# Substitutions in a minibinder against F-box/LRR-repeat protein 20

Our target is F-box/LRR-repeat protein 20, from Amniota.

Target sequence: MSLKALSEGCPLLEQLNISWCDQVTKDGIQALVRGCGGLKALFLKGCTQLEDEALKYIGAHCPELVTLNLQTCLQITDEGLITICRGCHKLQSLCASGCSNITDAILNALGQNCPRLRILEVSRCSQLTDVGFTTLARNCHELEKMDLEECVQITDSTLIQLSIHCPRLQVLGTLPESLPV

Starting binder, 68 residues: GLSAREKIAKLQVLNAEGDAHHDEMMRHSKLYRRLAAQANKDMEVYGQMEEARRKLRAVMAKVQAVLN

Predicted structure:
């Protein structure tokens, strides 16, 4: 209800940050995006009730989206994020850190649909592998920043592929600051 | 009674507070997990993580109140 009122009051809204609202639901997101179809940036950190259906609404209604932050939205899977990639071709920044249910399928979808991607933060996404990052690197040449901390299945192979295909990469978080000794 | 624009402005402050508490929680979580991997479970660090989590939940309640 309250997100509906927000969209009615500000239908031309381009950026919204509702991070740390753990009670926002798919119905609230649907109302928001039906009223604010010009959204370019949406920050939903810690919105733990959101699931793939909420992302399907975003993908269907926000074709201008450039930035999406879903940090610790624990219920999100490949199905929802793939619909984001297919509906939001202008995406340049995606954070899905802590979304442990995503796999290489999303890296493939980003490569296929979002070639302007500049920032990808997927720390603690333990199901991602070198295969997915290789595909991503070969398709998203504009990458400037990546956070892969605690992506426990990647090896130097990913770093090599990023160095070959992503010449603009300036920030890369991969250090598993594990115990040095 | 707040307008949509006033709600958005209040959210900016609360978002920054929530981010700060979340970052603090994650810092202590990483330290706790690192020490536990060395067979050194530090319950003071775990307690610091839980306190940051409680502060984050308080921000979450304030965010919800703004949106209501």
């Amino acid at each position: 209800m309250s997100l509906k009122a927000l969209s009615e009051g500000c239908p031309l809204l381009e950026q919204l940050n509702i991070s740390w609202c753990d009670q926002v639901t798919k119905d609230g997101i649907q109302a928001l995006v039906r009223g604010c179809g010009g959204l370019k940036a949406l920050f939903l950190k810690g919105c733990t009730q959101l699931e793939d259906e909420a992302l399907k609404y975003i993908g269907a209604h926000c074709p201008e989206l450039v930035t999406l932050n879903l940090q610790t939205c624990l219920q999100i899977t490949d199905e929802g994020l793939i619909t984001i990639c297919r509906g939001c071709h202008k995406l340049q920044s995606l954070c899905a850190s802590g979304c442990s249910n995503i796999t290489d399928a999303i890296l493939n979808a980003l490569g296929q649909n979002c070639p302007r991607l500049r920032i990808l933060e997927v720390s603690r996404c333990s199901q991602l592998t070198d295969v997915g990052f290789t595909t991503l690197a070969r398709n998203c040449h504009e990458l400037e920043k990546m956070d892969l901390e605690e992506c426990v299945q990647i090896t130097d192979s990913t770093l090599i592929q990023l160095s070959i295909h992503c010449p603009r990469l300036q920030v890369l978080g991969t250090l598993p600051e594990s115990l040095p000794v | 009674g707040l307008s949509a624009r006033e709600k958005i402005a209040k959210l900016q402050v609360l978002n920054a507070e929530g981010d700060a508490h979340h970052d603090e929680m994650m810092r202590h979580s990483k330290l706790y997990r690192r020490l536990a991997a060395q067979a050194n479970k530090d319950m003071e660090v775990y307690g610091q993580m839980e306190e940051a989590r409680r502060k984050l939940r308080a921000v979450m309640a304030k965010v919800q109140a703004v949106l209501n």

Every structure and outcome here was predicted from computer-built interfaces, and none was measured.

## 1. N15->A and Q64->N

Between the starting design and the N15->A, Q64->N variant, the better predicted binder was the variant, which became the running best. In the binder's first helix, A15 gave up asparagine's hydrogen bond to target N17, still rested against it, and gained a backbone hydrogen bond with W20. In the second helix, N64 kept touching target Q23 and added hydrogen bonds to D22 and the Q23 backbone. The shorter amide may have fitted that loop better, though we cannot divide the credit.

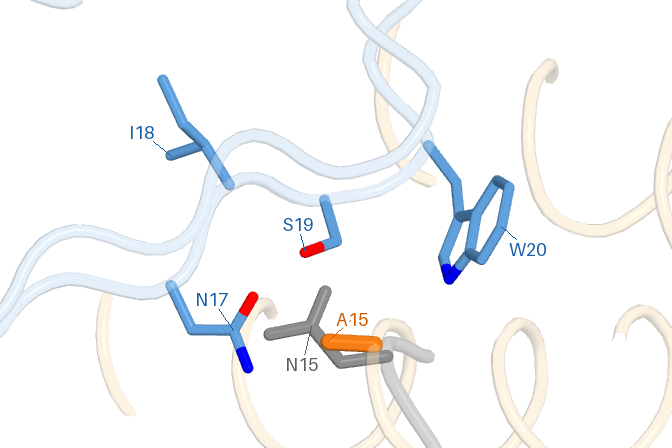
N15->A near target N17 and W20, with the old side chain gray, the new one orange and target residues blue. Each close-up shows one of several predicted models, with close polar atoms joined by dashes; the description keeps to bonds found in a majority of the models.

## 2. I8->P and G18->P

With I8->P and G18->P, predicted binding strength shrank sharply, and no reliable pose emerged. Binder I8 had nestled among target L6, C10, L13 and L16, while G18 only grazed W20. Proline cannot donate the backbone hydrogen bond a helix needs, so two of them probably disrupted the first helix.

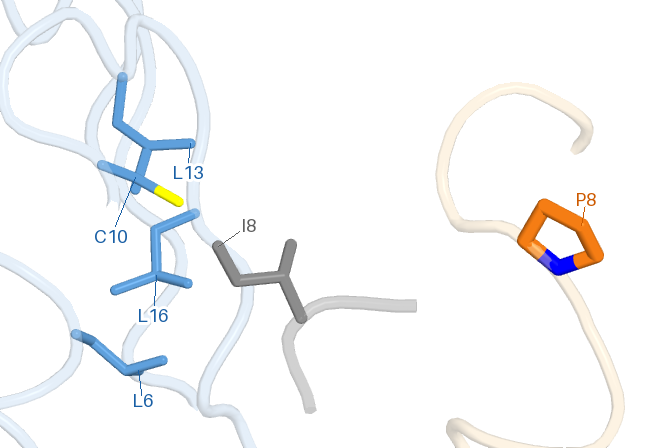
I8->P laid onto the earlier pose, beside target L6, C10, L13 and L16.

## 3. D19->E and R34->P

When D19->E and R34->P were introduced, predicted binding weakened greatly. The model could not place this variant with confidence. Binder D19 had made a hydrogen bond to target W20 and a salt bridge with K45, and R34 had leaned on L179. Either the longer acid or another helical proline could have been responsible.

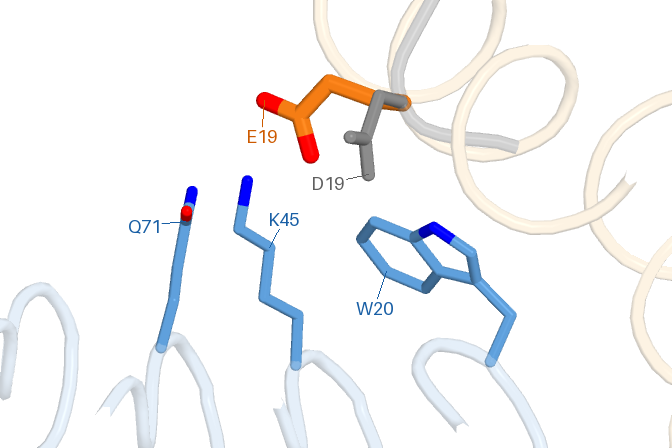
D19->E beside target W20, K45 and Q71.

## 4. Q38->H and V63->A

The modelled interface for Q38->H with V63->A was likely better than that of the running best, and both were carried forward. Binder position 38 had no lasting target contact either way. At 63, valine had touched target W20 and C21, whereas alanine touched only C21. Now look at its neighbors: binder N64 gained contacts with C21 and the D22 backbone, and L67 traded target I18 for L3. A smaller side chain perhaps let the second helix settle, although H38 may have contributed.

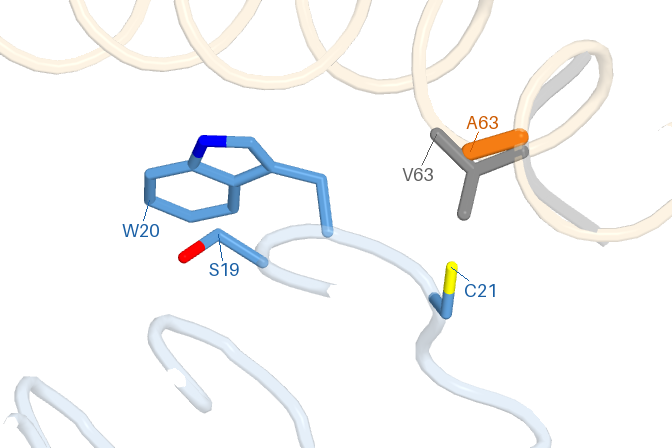
V63->A beside target S19, W20 and C21.

## 5. R5->V and L11->V

Of the running best and the R5->V, L11->V variant, neither was the better predicted binder, so the running best stayed. Binder position 5 mostly let go of target C10. Meanwhile V11 pressed against I18, which leucine had only brushed, and binder Q12 gained a hydrogen bond to the N17 backbone. Gains and losses may have cancelled.

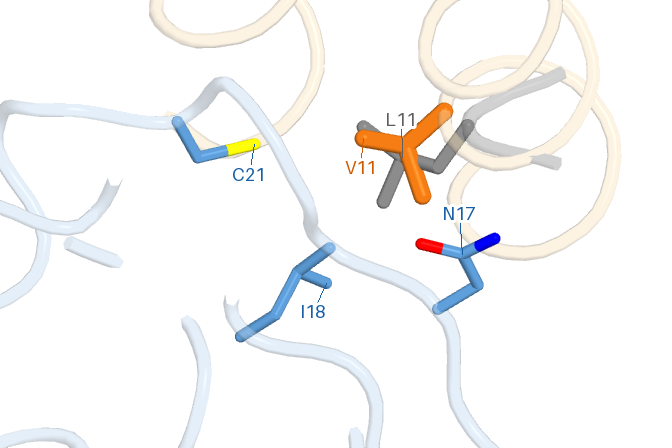
L11->V beside target N17, I18 and C21.

## 6. L14->K and A63->M

For L14->K with A63->M, computed binding strength fell steeply, leaving no trustworthy pose. Binder L14 had only skimmed target W20, and A63 had sat against C21. Methionine may have crowded that spot, or lysine may have removed hydrophobic support from the first helix. This round could not separate the two.

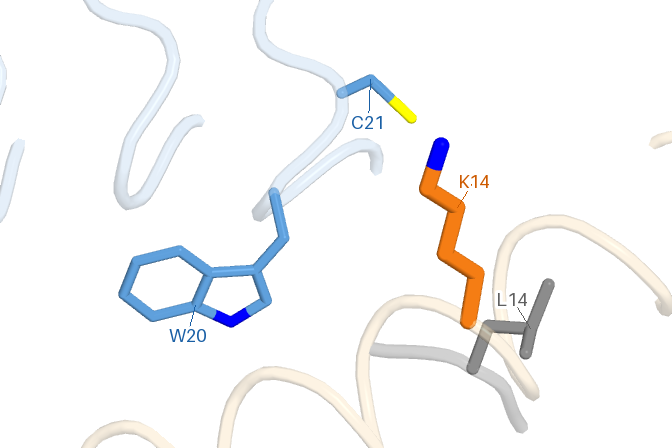
L14->K beside target W20 and C21.

## 7. D19->E and L35->E

Once D19->E and L35->E went in, predicted binding became much weaker. Binder E19 kept the salt bridge with target K45 but lost the hydrogen bond to W20, suggesting that the right charge need not bring the right reach. Binder L67 also lost target L3. Position 35 made no regular target contact before or after, but we cannot clear it on that basis.

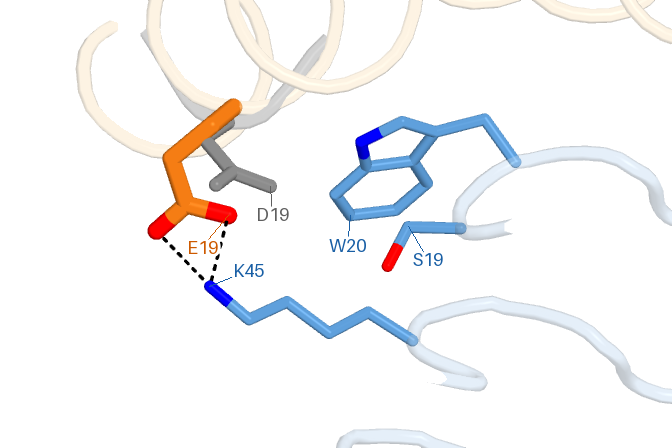
D19->E beside target S19, W20 and K45.

## 8. G18->W and D19->R

The interface for G18->W with D19->R was predicted to be far worse than that of the running best, with no dependable pose. Think about the chemistry: arginine put a positive charge where binder D19 had paired with the positive target K45. Next door, a bulky tryptophan replaced a glycine at the edge of target W20. Repulsion and crowding were both plausible.

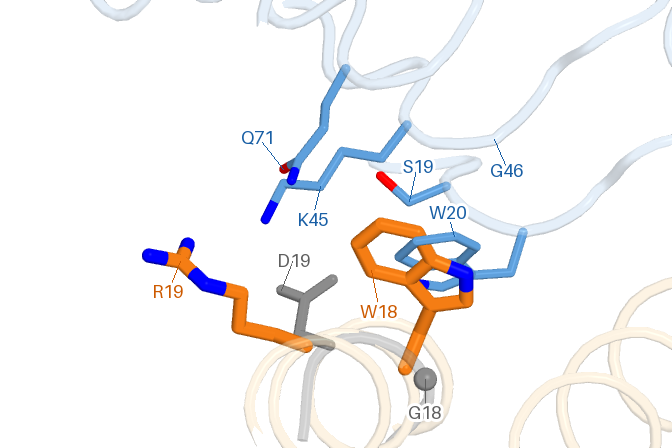
G18->W and D19->R laid onto the earlier pose, near target W20, K45 and Q71.

## 9. N68->Q

Neither the running best nor the N68->Q variant came out ahead in predicted binding, and N68 stayed. At the binder's very end, both amides made only glancing contact with target M1 and S2, so an extra methylene presumably had little to act on.

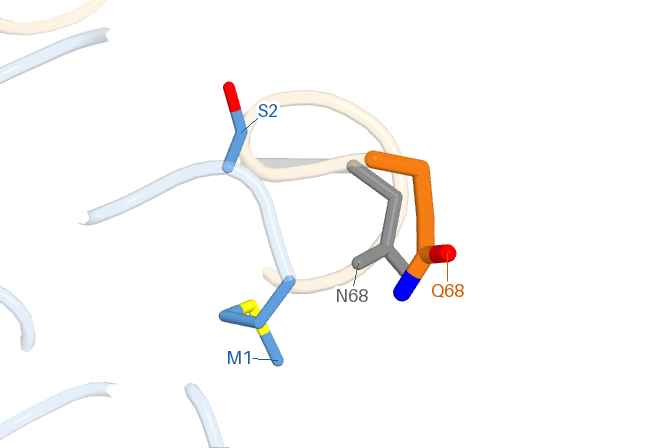
N68->Q beside target M1 and S2.

## 10. R33->N and L67->S

For R33->N with L67->S, expected binding strength dropped a long way, and the pose became uncertain. Binder R33 had formed a salt bridge with target E150, which neutral asparagine cannot do. L67 had lain against target L3 and C21, a hydrophobic role ill suited to serine. Either loss, at opposite ends of the interface, could have mattered.

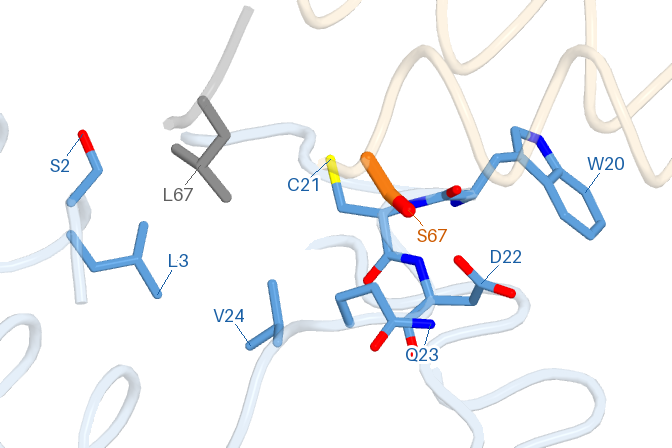
L67->S laid onto the earlier pose, near target S2, L3 and C21.

## 11. M60->A

With M60->A alone, predicted binding weakened severely. From the second helix, methionine had stretched across target W20 and D22, and alanine scarcely reached either. Binder H22 picked up target Q71, but that did not compensate. Here we can point to one side chain, and its coverage of the W20 loop was probably what counted.

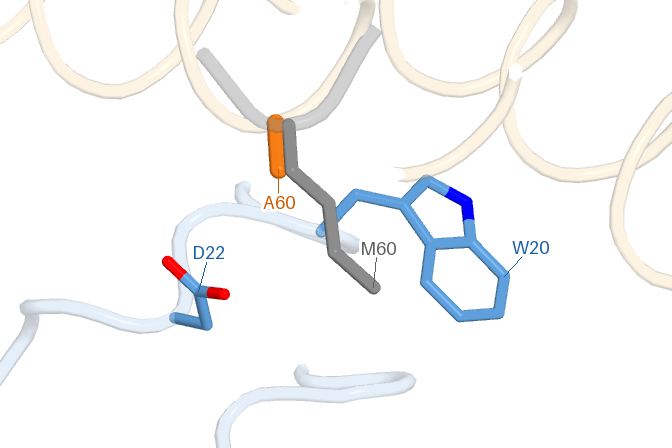
M60->A beside target W20 and D22.

## 12. L35->Q

The modelled interface for L35->Q was likely worse than that of the running best. Neither residue at this first-helix position touched the target consistently, so the contacts did not explain the decline. Leucine may have helped hold the binder's own shape.

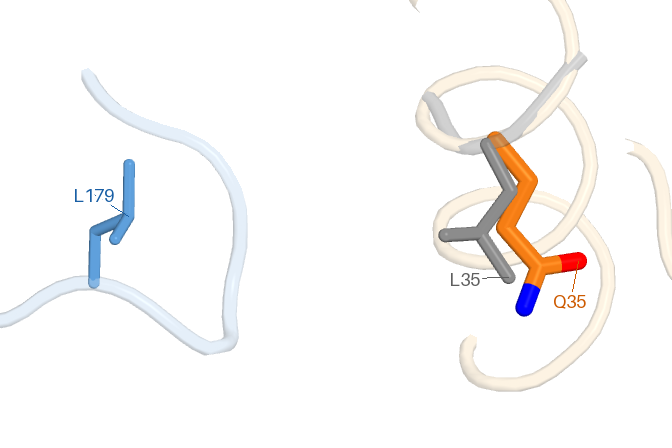
L35->Q with target L179.

## 13. A4->L and K30->H

Of the running best and the A4->L, K30->H variant, the running best was predicted to bind better. Binder L4 kept target G9 and exchanged L6 for M1 and C10, while binder I8 lost C10. H30 gave up lysine's salt bridge with target E149 for a hydrogen bond to E150 and contact with P176. The new contacts apparently did not repay the old ones, though neither substitution was tested alone.

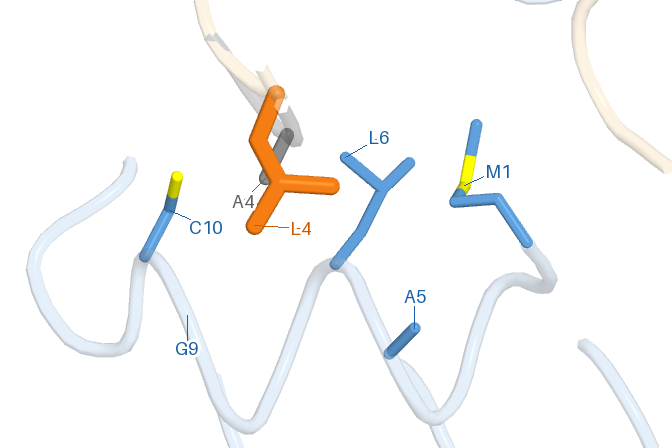
A4->L beside target M1, L6, G9 and C10.

## 14. L35->V

For L35->V, predicted binding strength shrank substantially. Again binder position 35 showed no persistent target contact. Notice that valine is hydrophobic, yet it fared worse than glutamine. It is shorter than leucine and, being branched near the backbone, less comfortable in a helix. Perhaps this position needed both leucine's shape and its helical preference.

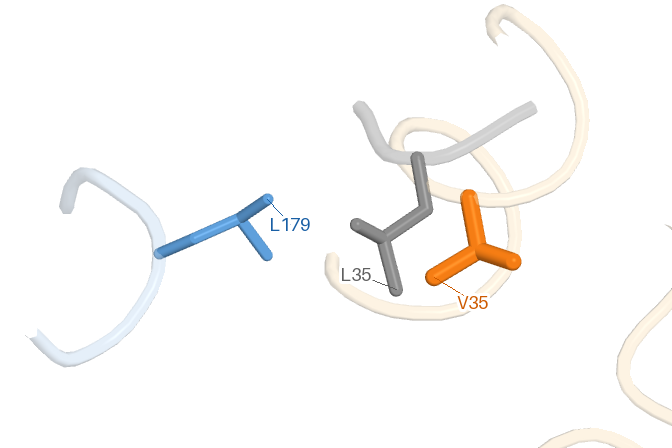
L35->V with target L179.

## 15. L14->N

When L14->N was introduced, predicted binding deteriorated badly and no convincing pose remained. Leucine's faint contact with target W20 hardly explained that. With lysine here also part of a large drop, we might infer that binder L14 supported the helical fold. It also means we cannot blame A63->M for round 6.

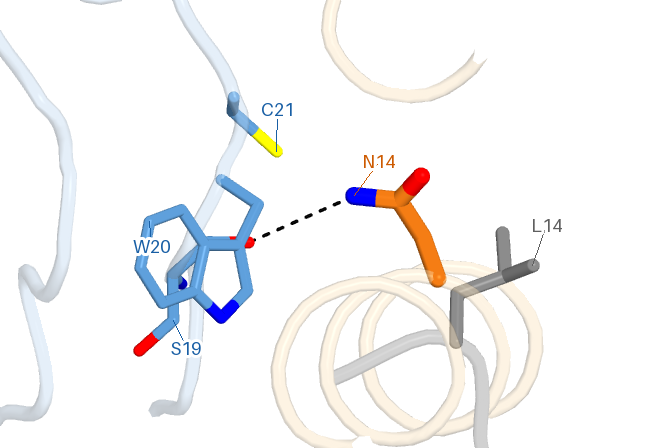
L14->N beside target S19, W20 and C21.

## 16. A4->P and V13->I

The predicted interface for A4->P with V13->I was about equal to that of the running best, and neither was kept. Binder P4 met target L6 and G9 just as alanine had, and position 13 stayed largely clear of the target. Why was this proline tolerated? Probably because it sat at the helix's start, where its missing hydrogen bond costs little.

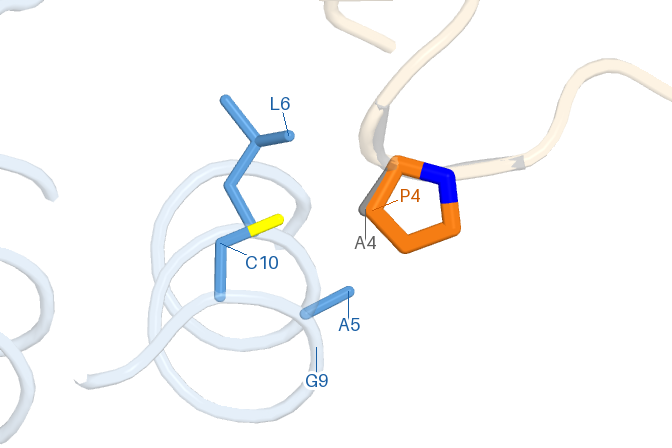
A4->P beside target L6, G9 and C10.

## 17. R34->K and M60->L

Between the running best and the R34->K, M60->L variant, the running best was by far the better predicted binder. The variant had no well-defined pose. Binder R34 had only brushed target P176 and S178, and lysine preserved its charge. Given round 11, suspicion fell on position 60, where branched leucine may not have matched methionine's flexible reach over target W20 and D22. R34->K could not be excluded, however.

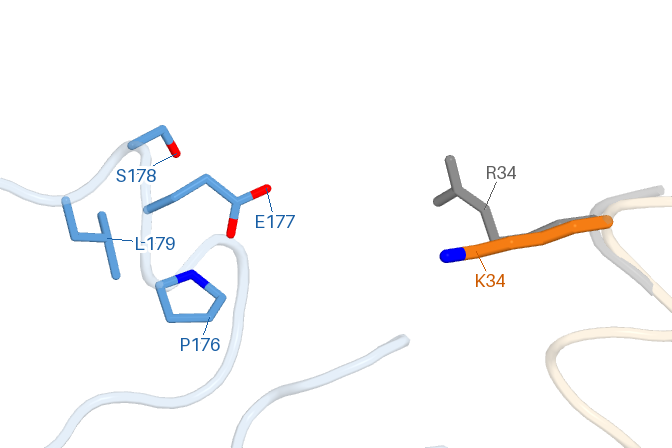
R34->K beside target P176, S178 and L179.

## 18. H22->F

For H22->F, predicted binding strength grew, and the substitution was carried forward. Histidine, in the binder's first helix, had rested on target W20. Phenylalanine kept that contact and also reached Q71 and T72. Its larger, nonpolar ring likely filled the space beside the tryptophan more completely.

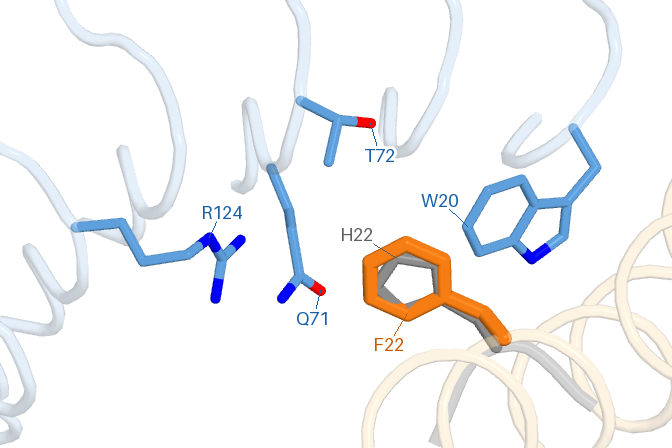
H22->F beside target W20, Q71 and T72.

## The best design and what the target wants

The best design overall carried N15->A, H22->F, Q38->H, V63->A and Q64->N. It was predicted to bind far better than the start, with a confidently modelled interface.

Final sequence: GLSAREKIAKLQVLAAEGDAHFDEMMRHSKLYRRLAAHANKDMEVYGQMEEARRKLRAVMAKANAVLN

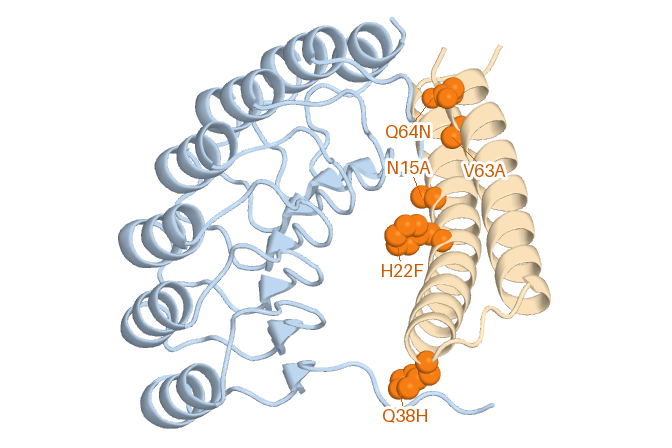
The final complex, with the target pale blue, the binder pale orange and the changed side chains as orange spheres.

So what did the predictions favor? Above all, they favored surrounding target W20, with an aromatic ring at binder 22, a long, flexible methionine at 60 and leucine at 56. The clearest evidence was at 22 and 60, each changed alone.

The remaining preferences rested on paired substitutions or on contacts. Small alanines at binder 15 and 63 and a short amide at 64 suited the target's W20 to Q23 loop. Aspartate at 19 served both target W20 and K45. Hydrophobic I8 and L67 covered the patch around target L3, L6 and L13, while positive K30 and R33 paired with target E149 and E150.

The predictions argued against prolines deep in the first helix, a longer or positive residue at 19, and shortening M60. They also favored leaving binder L14 and L35 in place: these leucines hardly met the target, yet every variant that replaced one was predicted to bind worse.